# Mutating a nanobody against putative pterin-4-alpha-carbinolamine dehydratase

Target, putative pterin-4-alpha-carbinolamine dehydratase: MKLSEENCRPIEKGERPLSGSEVQELSREVPGWAQRNAAIEREFSFKDFSEAMEFVNTVAGLAASEDHHPDISIMYNKVGLRLETHKIGGLSRNDFILAAKIDEMKAH

Starting nanobody, numbered sequentially: QLQLVESGGGLVQAGGSLRLSCTASGFAAAMGWFRQGPGKEREFVASILWATGTTYYADSVKGRFTISRDNAKNTLYLQMNSLKSEDTAVYYCAASRRLPLGPDDPPNYWGKGTRVTVSS

A model of the two together, with the target as the first chain:
Amino acid sequence: MKLSEENCRPIEKGERPLSGSEVQELSREVPGWAQRNAAIEREFSFKDFSEAMEFVNTVAGLAASEDHHPDISIMYNKVGLRLETHKIGGLSRNDFILAAKIDEMKAH
Amino acid sequence: QLQLVESGGGLVQAGGSLRLSCTASGFAAAMGWFRQGPGKEREFVASILWATGTTYYADSVKGRFTISRDNAKNTLYLQMNSLKSEDTAVYYCAASRRLPLGPDDPPNYWGKGTRVTVSS
């Protein structure tokens, strides 16, 4: 099953973050996302501000539906997204599931 | 695994109205309606970007059809007014994980369709 076809799950108290090898494997599914410490990040570029805001609002709808939310930075026609799982102090499968769904949303 | 269930099709006199509904089982970035008339290819009718409510219409239905959504019910609507015999078709609900959803954008999911027949 593709990551983008999975759904985020509530993170249980005491769950461990993904191991380095698990992150490495999952990152192959989302090659545009770069690991930065305990997070993964990607910047998306658009023709103009209007298209960027359509994308941002759609990401917000997705995040609400999955109950898992990225940090969002908007700089005119560029949108930076950062995913991590604060409850466990690191990355979870949810971060990669959401990254995969976001990648499908806007193909570049 | 997004499921789309249409309803509201039927037989109607020219000049009449019908309202189609489509309930989705999960998230879509955009939803819309396509139709396939007798002996014709499936064609775009209308779409809506789910988060913002931005709408797009085929020229042939502009001014007569109104697409809308109810976020709480996860339901898409198509209000069809001033119906013509050329509007006779099977109407398909469609959903996309991508933005936008227009004539040249293949959707990811299709409903089974609901038949609309406009008699003269």
């Amino acid at each position: 099953m593709k990551l983008s076809e999975e759904n985020c799950r509530p993170i249980e108290k005491g769950e461990r973050p993904l191991s380095g090898s698990e992150v490495q494997e999952l990152s192959r599914e989302v090659p545009g996302w770069a690991q930065r410490n305990a997070a993964i990040e990607r910047e998306f570029s658009f023709k103009d501000f209007s298209e960027a805001m359509e994308f941002v609002n759609t990401v917000a709808g997705l995040a609400a539906s999955e109950d898992h939310h990225p940090d969002i930075s908007i700089m005119y026609n560029k949108v930076g997204l950062r995913l991590e799982t604060h409850k466990i102090g690191g990355l979870s499968r949810n971060d990669f599931i959401l990254a995969a769904k976001i990648d499908e949303m806007k193909a570049h | 695994q997004l499921q789309l269930v249409e309803s509201g099709g039927g037989l109607v006199q020219a000049g009449g109205s019908l309202r189609l509904s489509c309930t989705a089982s999960g998230f879509a970035a955009a939803m819309g309606w396509f139709r396939q008339g007798p002996g014709k290819e499936r064609e775009f009718v209308a779409s809506i970007l789910w988060a913002t409510g931005t709408t797009y219409y085929a020229d042939s239905v502009k001014g007569r059809f109104t697409i809308s959504r109810d976020n709480a019910k996860n339901t898409l609507y198509l209000q069809m007014n001033s119906l013509k015999s050329e509007d006779t078709a099977v109407y398909y609900c469609a959903a996309s994980r991508r933005l936008p959803l227009g004539p040249d954008d293949p959707p990811n999911y299709w409903g089974k369709g609901t038949r609309v027949t406009v008699s003269s």

All structures and effects here come from comparing computed models of the interface, and none is measured.

## Tyrosine in place of Phe27

With tyrosine in place of Phe27, the binder is predicted to bind less avidly than the starting design. The binder's Phe27 rests against Gly61, Leu62 and Met105, a largely nonpolar patch on the target's helices. Tyrosine adds only a hydroxyl, which may be awkward to accommodate there, but this design cannot be placed reliably enough to tell.

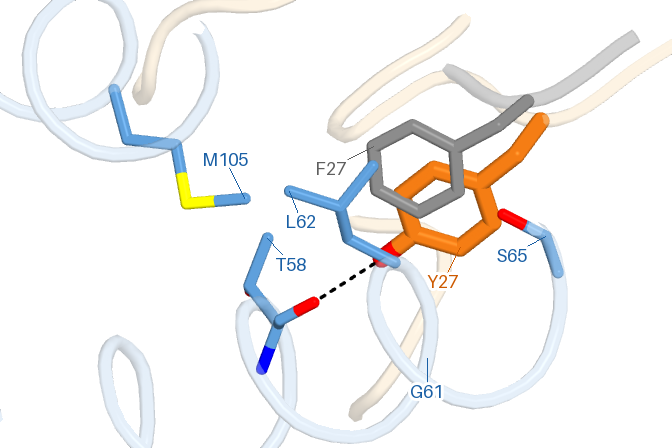
Tyrosine in place of Phe27, with the old side chain gray, the new one orange, and target residues including Gly61, Leu62 and Met105 blue. Each close-up shows one of several predicted models, with close polar atoms joined by dashes; the discussion ignores those that don't recur across predictions.

## Isoleucine in place of Leu49, tyrosine in place of Arg98

Isoleucine in place of Leu49 plus tyrosine in place of Arg98 is computed to be very unfavorable. In the starting binder, Leu49 lies against the target's Glu54 and Arg98 against its Glu104. The mutant has no dependable binding geometry, so the altered branching, the lost positive charge or both could be responsible.

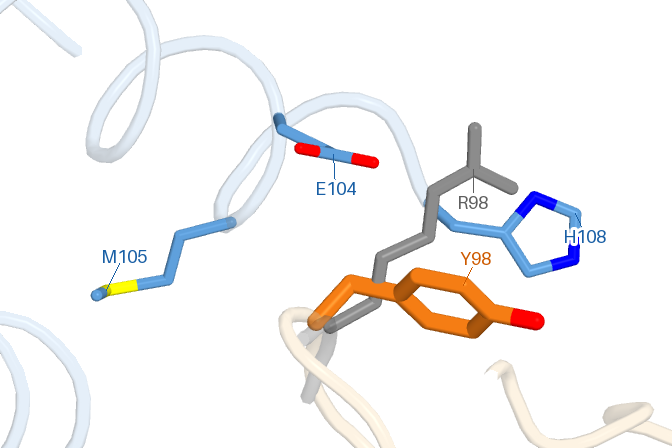
Tyrosine in place of Arg98, near target Glu104, Met105 and His108.

## Serine in place of Phe27

Serine in place of Phe27 gives a far looser predicted binder than the running best. Its position on the target is uncertain, but a small polar side chain probably cannot cover the surface that the phenyl ring occupies around target Gly61 and Leu62.

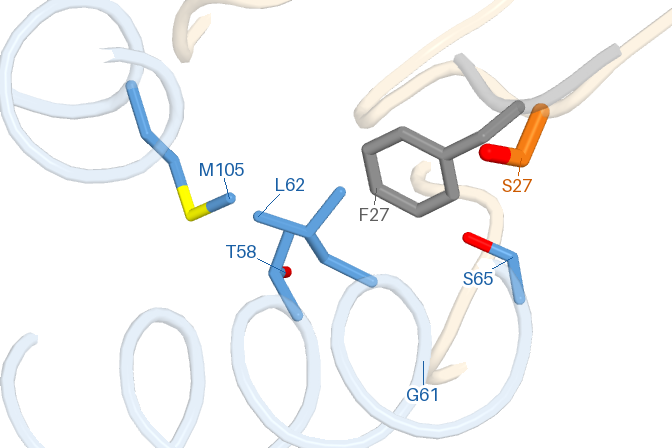
Serine in place of Phe27, overlaid on the earlier design's pose beside target Gly61, Leu62 and Met105.

## Histidine in place of Arg97, phenylalanine in place of Arg98

For this binder, histidine in place of Arg97 with phenylalanine in place of Arg98 greatly hinders predicted binding. Both arginines contact the target's Glu104, and Arg97 forms a salt bridge with it. The new contacts are unresolved, though removing two positive charges beside a carboxylate is a plausible cost.

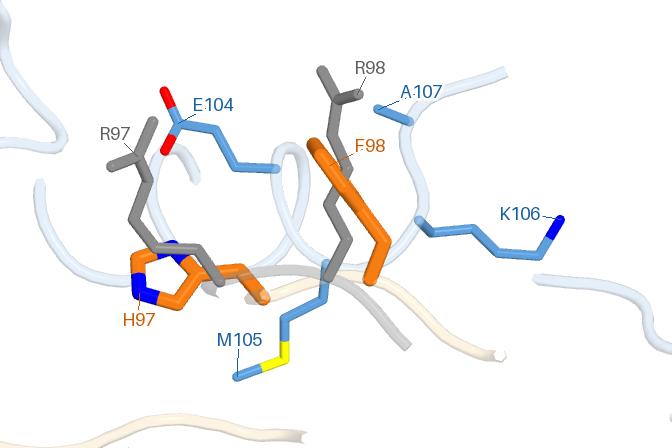
Histidine in place of Arg97 and phenylalanine in place of Arg98, near target Glu104 through Ala107.

## Valine in place of Thr54

With valine in place of Thr54, the binder is expected to bind about as before. The binder's Thr54 only grazes the target's Glu54, and valine makes no lasting contact. The hydrogen bond from binder Thr52 to that glutamate also disappears, with little apparent consequence. The starting design remains the running best.

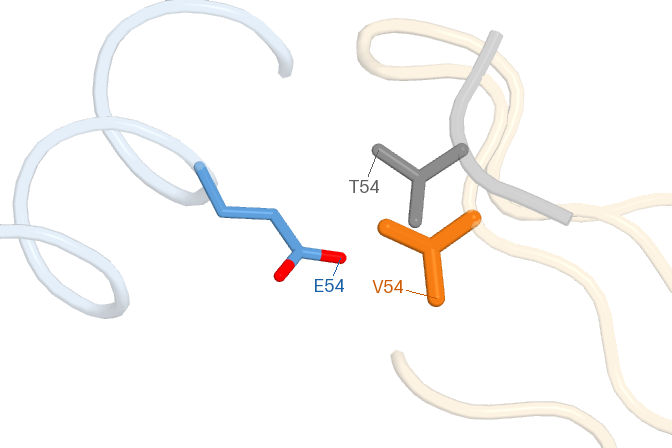
Valine in place of the binder's Thr54, with the target's Glu54.

## Tryptophan in place of Arg97

Tryptophan in place of Arg97 is strongly unfavorable in the prediction, and no trustworthy complex emerges. Tryptophan offers plenty of surface but cannot reproduce the salt bridge to target Glu104. As a single mutation, it suggests that bulk is a poor substitute for arginine's charge and flexible reach.

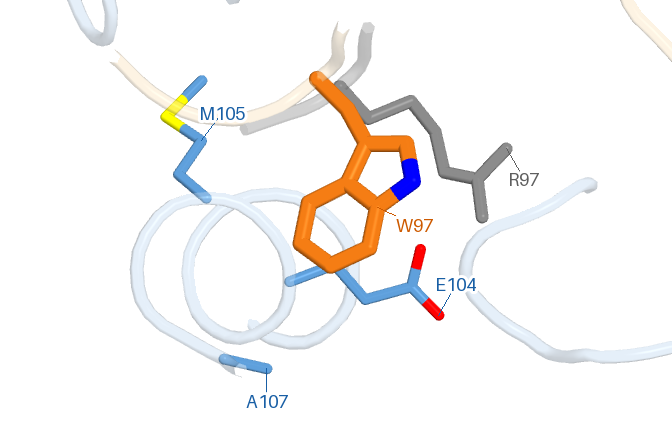
Tryptophan in place of Arg97, near target Glu104, Met105 and Ala107.

## Asparagine in place of Arg97, valine in place of Leu99

This design has asparagine in place of Arg97 and valine in place of Leu99, and is modelled as much looser than the running best. The binder's Leu99 normally sits against target Thr58 and shares a backbone hydrogen bond with target Met105. Valine may reach less well, while asparagine cannot form the salt bridge. The structure is uncertain and the two effects cannot be separated.

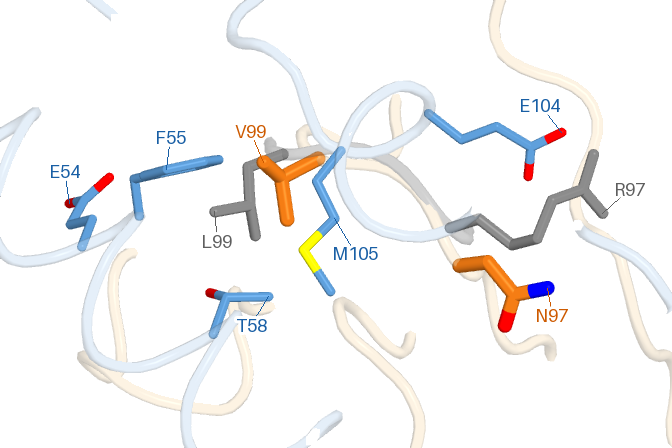
Asparagine in place of Arg97 and valine in place of Leu99, near target Thr58, Glu104 and Met105.

## Histidine in place of Arg97, phenylalanine in place of Leu99

Histidine in place of Arg97 together with phenylalanine in place of Leu99 hinders computed binding. Histidine is shorter than arginine and mostly neutral, so it probably partners target Glu104 poorly, and the phenyl ring may crowd target Thr58. The model is too unsure of the arrangement to confirm either idea.

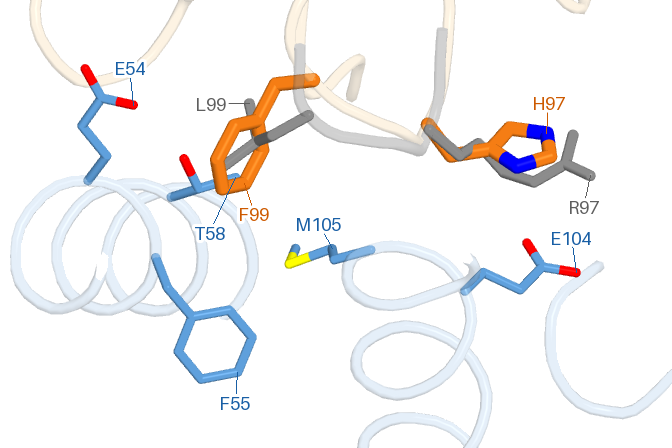
Histidine in place of Arg97 and phenylalanine in place of Leu99, near target Phe55, Thr58 and Glu104.

## Tyrosine in place of Leu99

With tyrosine in place of Leu99, the binder is predicted to bind far less avidly. No convincing placement is found, even with the binder's Arg97 intact. The space leucine occupies by target Thr58 and Met105 may not admit a long, rigid ring with a polar tip.

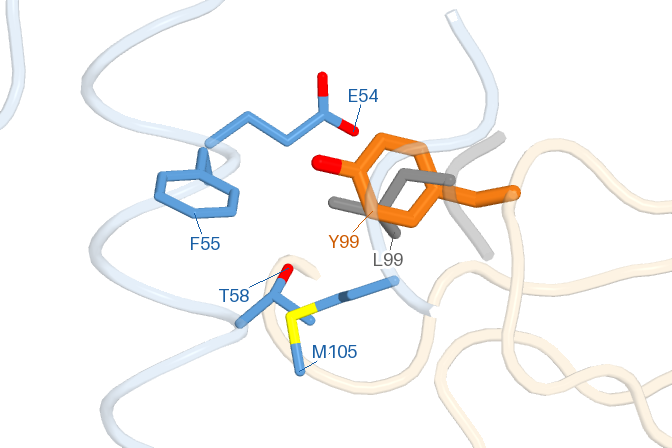
Tyrosine in place of Leu99, near target Phe55, Thr58 and Met105.

## Serine in place of Thr54, arginine in place of Pro100

Serine in place of Thr54 plus arginine in place of Pro100 is computed to be favorable. Serine brushes target Glu54 much as threonine does. Proline has no stable contact, whereas arginine just reaches Ala107 and His108 at the target's C-terminal end. Elsewhere, binder Ala51 gains contact with target Thr58, and binder Arg98 with target Ala107.

The loops may be settling more closely onto the target, although neither mutation can take the credit alone. Both carry forward in the new running best.

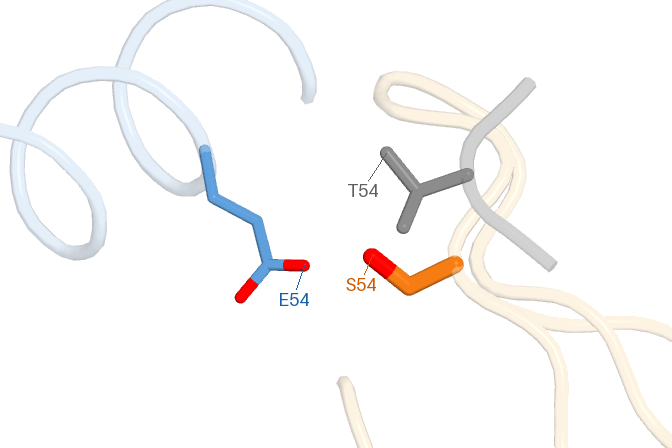
Serine in place of the binder's Thr54, with the target's Glu54.

## Leucine in place of Arg100

Leucine in place of Arg100 yields a looser predicted binder than the running best. Leucine keeps a faint contact with target His108 but loses the one with Ala107. This end of the target may prefer a long polar side chain, though such light contacts explain little.

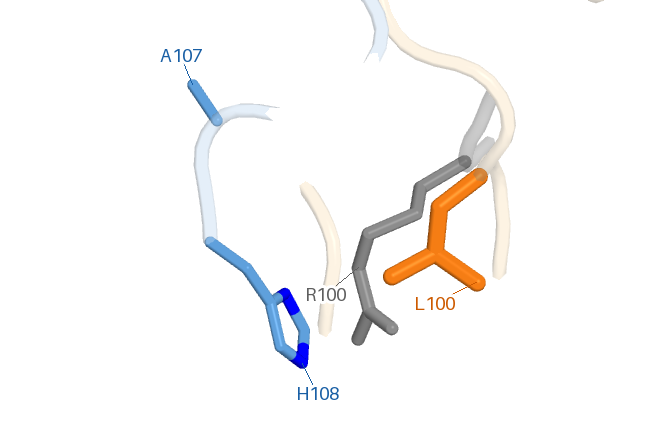
Leucine in place of Arg100, near target Ala107 and His108.

## Aspartate in place of Leu99

Aspartate in place of Leu99 hinders modelled binding. The backbone hydrogen bond to target Met105 survives, but the side chain trades packing against target Phe55 and Thr58 for a salt bridge with Lys106.

The change also spreads. Binder Trp50 and Ala51 gain contacts with target Gly61 and Glu54, respectively. Meanwhile, binder Phe27 leaves target Met105, Ala51 leaves target Asn57, and binder Thr52 loses its hydrogen bond to Glu54. The new charge pair apparently does not repay these losses.

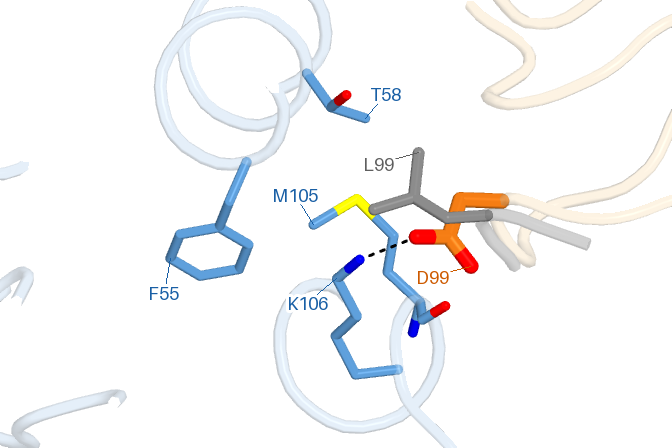
Aspartate in place of Leu99, near target Phe55, Thr58, Met105 and Lys106.

## Leucine in place of Phe27

With leucine in place of Phe27, the binder is expected to bind much less avidly. In the running best, the ring spans target Thr58, Gly61, Leu62 and Met105, while the leucine design has no well-defined bound position. Hydrophobicity alone seems insufficient. Glycine leaves the helix backbone exposed, and a flat ring may cover it better than a branched chain.

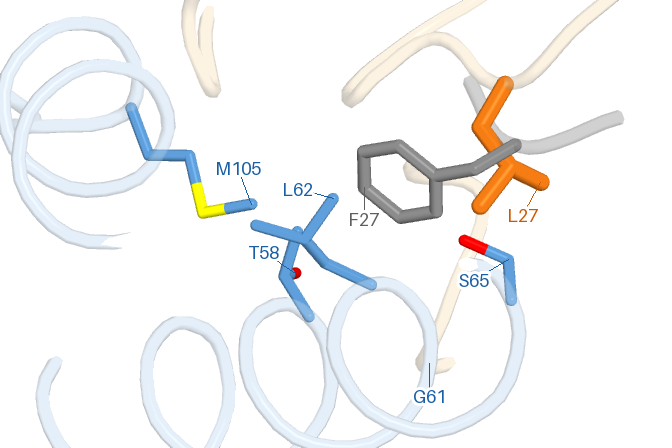
Leucine in place of Phe27, near target Thr58, Gly61, Leu62 and Met105.

## Glycine in place of Ala51

Glycine in place of Ala51 comes out favorable in the prediction. Alanine leans against target Asn57 and Thr58, whereas glycine uses its backbone to hydrogen-bond with target Glu54 and Thr58. Next door, binder Thr52 adds a backbone hydrogen bond to Glu54, and binder Trp50 meets target Gly61. The binder's Phe27 exchanges contact with target Met105 for Ser65.

Removing the methyl group probably lets the loop approach the helix more closely, or adopt a shape that alanine disfavors. This mutation joins the running best.

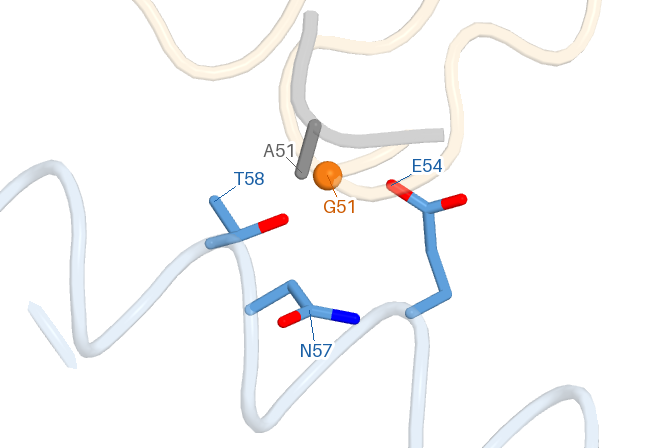
Glycine in place of Ala51, near target Glu54, Asn57 and Thr58.

## Glutamine in place of Phe27

Glutamine in place of Phe27 makes a far looser computed binder than the running best. The phenyl ring now covers target Thr58, Gly61, Leu62 and Ser65. Glutamine's contacts cannot be assigned with confidence, but a flexible amide that is costly to strip of water seems ill suited to this patch.

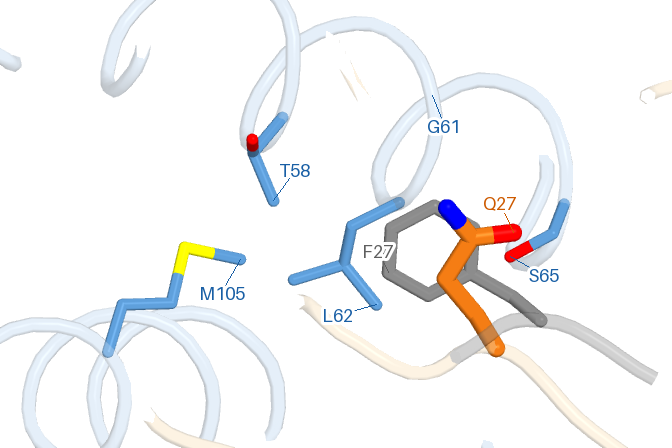
Glutamine in place of Phe27, near target Thr58, Gly61, Leu62 and Ser65.

## Methionine in place of Phe27

For this binder, methionine in place of Phe27 hinders predicted binding. Methionine retains contact with target Thr58, Gly61 and Leu62 but gives up Ser65. Its pliable, nonpolar chain appears to do part of the ring's job without matching its breadth.

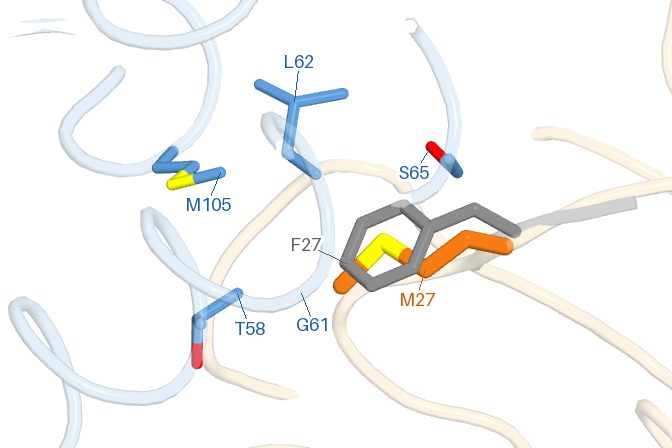
Methionine in place of Phe27, near target Thr58, Gly61, Leu62 and Ser65.

## Lysine in place of Arg100

With lysine in place of Arg100, the binder is expected to bind about as before. Arginine now hydrogen-bonds to the backbone of target Ala107 and lies against His108, while lysine holds no lasting contact. Since lysine is tolerated and leucine falls behind, charge or polarity may matter more than those particular contacts. The running best keeps arginine.

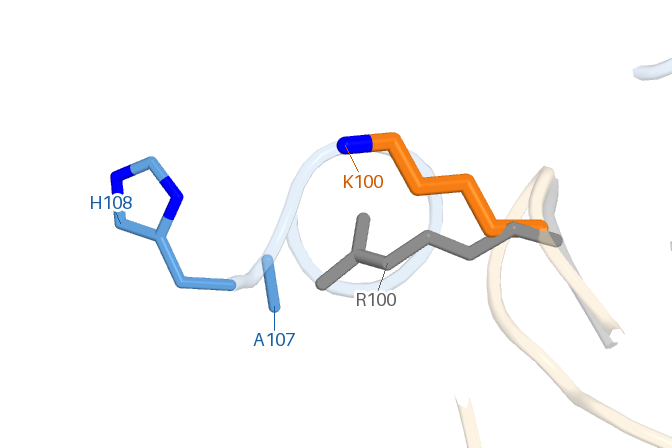
Lysine in place of Arg100, near target Ala107 and His108.

## Methionine in place of Phe27, tryptophan in place of Gly53

Methionine in place of Phe27 plus tryptophan in place of Gly53 is modelled as very unfavorable. Methionine again misses target Ser65. The binder's Gly53 skims target Glu54, and tryptophan finds no consistent partner. The drop is larger than with methionine alone, which suggests that tryptophan adds a cost, perhaps by straining the loop.

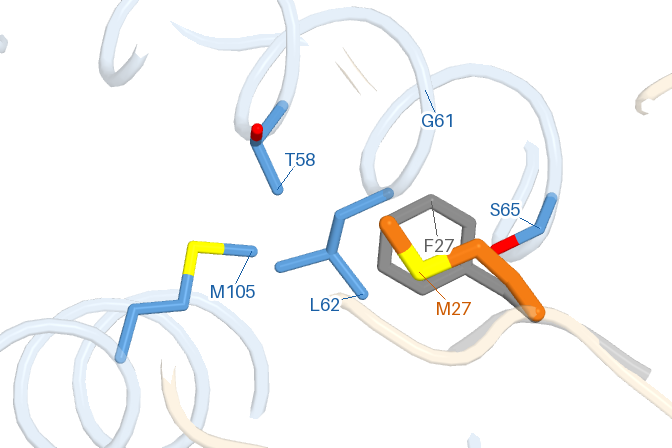
Methionine in place of Phe27, near target Thr58, Gly61, Leu62 and Ser65.

## Tyrosine in place of Arg97

Tyrosine in place of Arg97 gives a looser predicted binder than the running best. Tyrosine still rests against target Glu104 and removes a positive charge from beside target Lys2, but it cannot form the salt bridge. That attraction apparently outweighs any repulsion from the lysine.

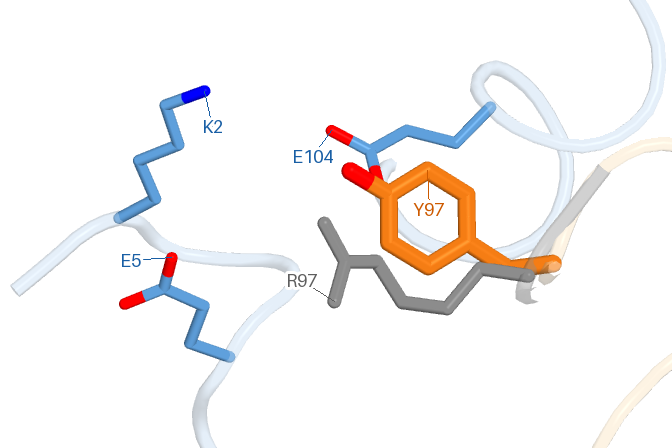
Tyrosine in place of Arg97, near target Lys2, Glu5 and Glu104.

## What this target wants from a binder

The best design overall has glycine in place of Ala51, serine in place of Thr54 and arginine in place of Pro100. It is predicted to bind far better than the starting nanobody, with a confidently modelled interface.

Final nanobody: QLQLVESGGGLVQAGGSLRLSCTASGFAAAMGWFRQGPGKEREFVASILWGTGSTYYADSVKGRFTISRDNAKNTLYLQMNSLKSEDTAVYYCAASRRLRLGPDDPPNYWGKGTRVTVSS

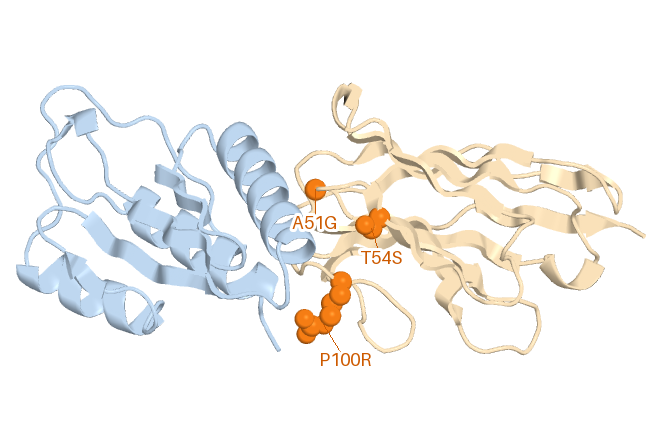
The final complex, with the target pale blue, the binder pale orange and the side chains that differ from the start as orange spheres.

The predictions favor keeping three binder side chains. Phe27 lays a flat, nonpolar ring over target Gly61 and Leu62, and beats every replacement tried. Arg97 supplies a long, positively charged partner for target Glu104. Leu99 fits a medium-sized aliphatic chain against target Phe55, Thr58 and Met105, while its backbone hydrogen-bonds to that methionine.

They also favor glycine at binder position 51, where the loop's backbone bonds to target Glu54 and Thr58, supported by binder Leu49, Trp50 and Thr52. Binder position 100 does about equally well with arginine or lysine, and position 54 appears tolerant of small side chains.

On the same computed evidence, avoid neutral replacements for the binder's Arg97, tyrosine or aspartate at 99, leucine at 100 and probably a bulky residue at 53.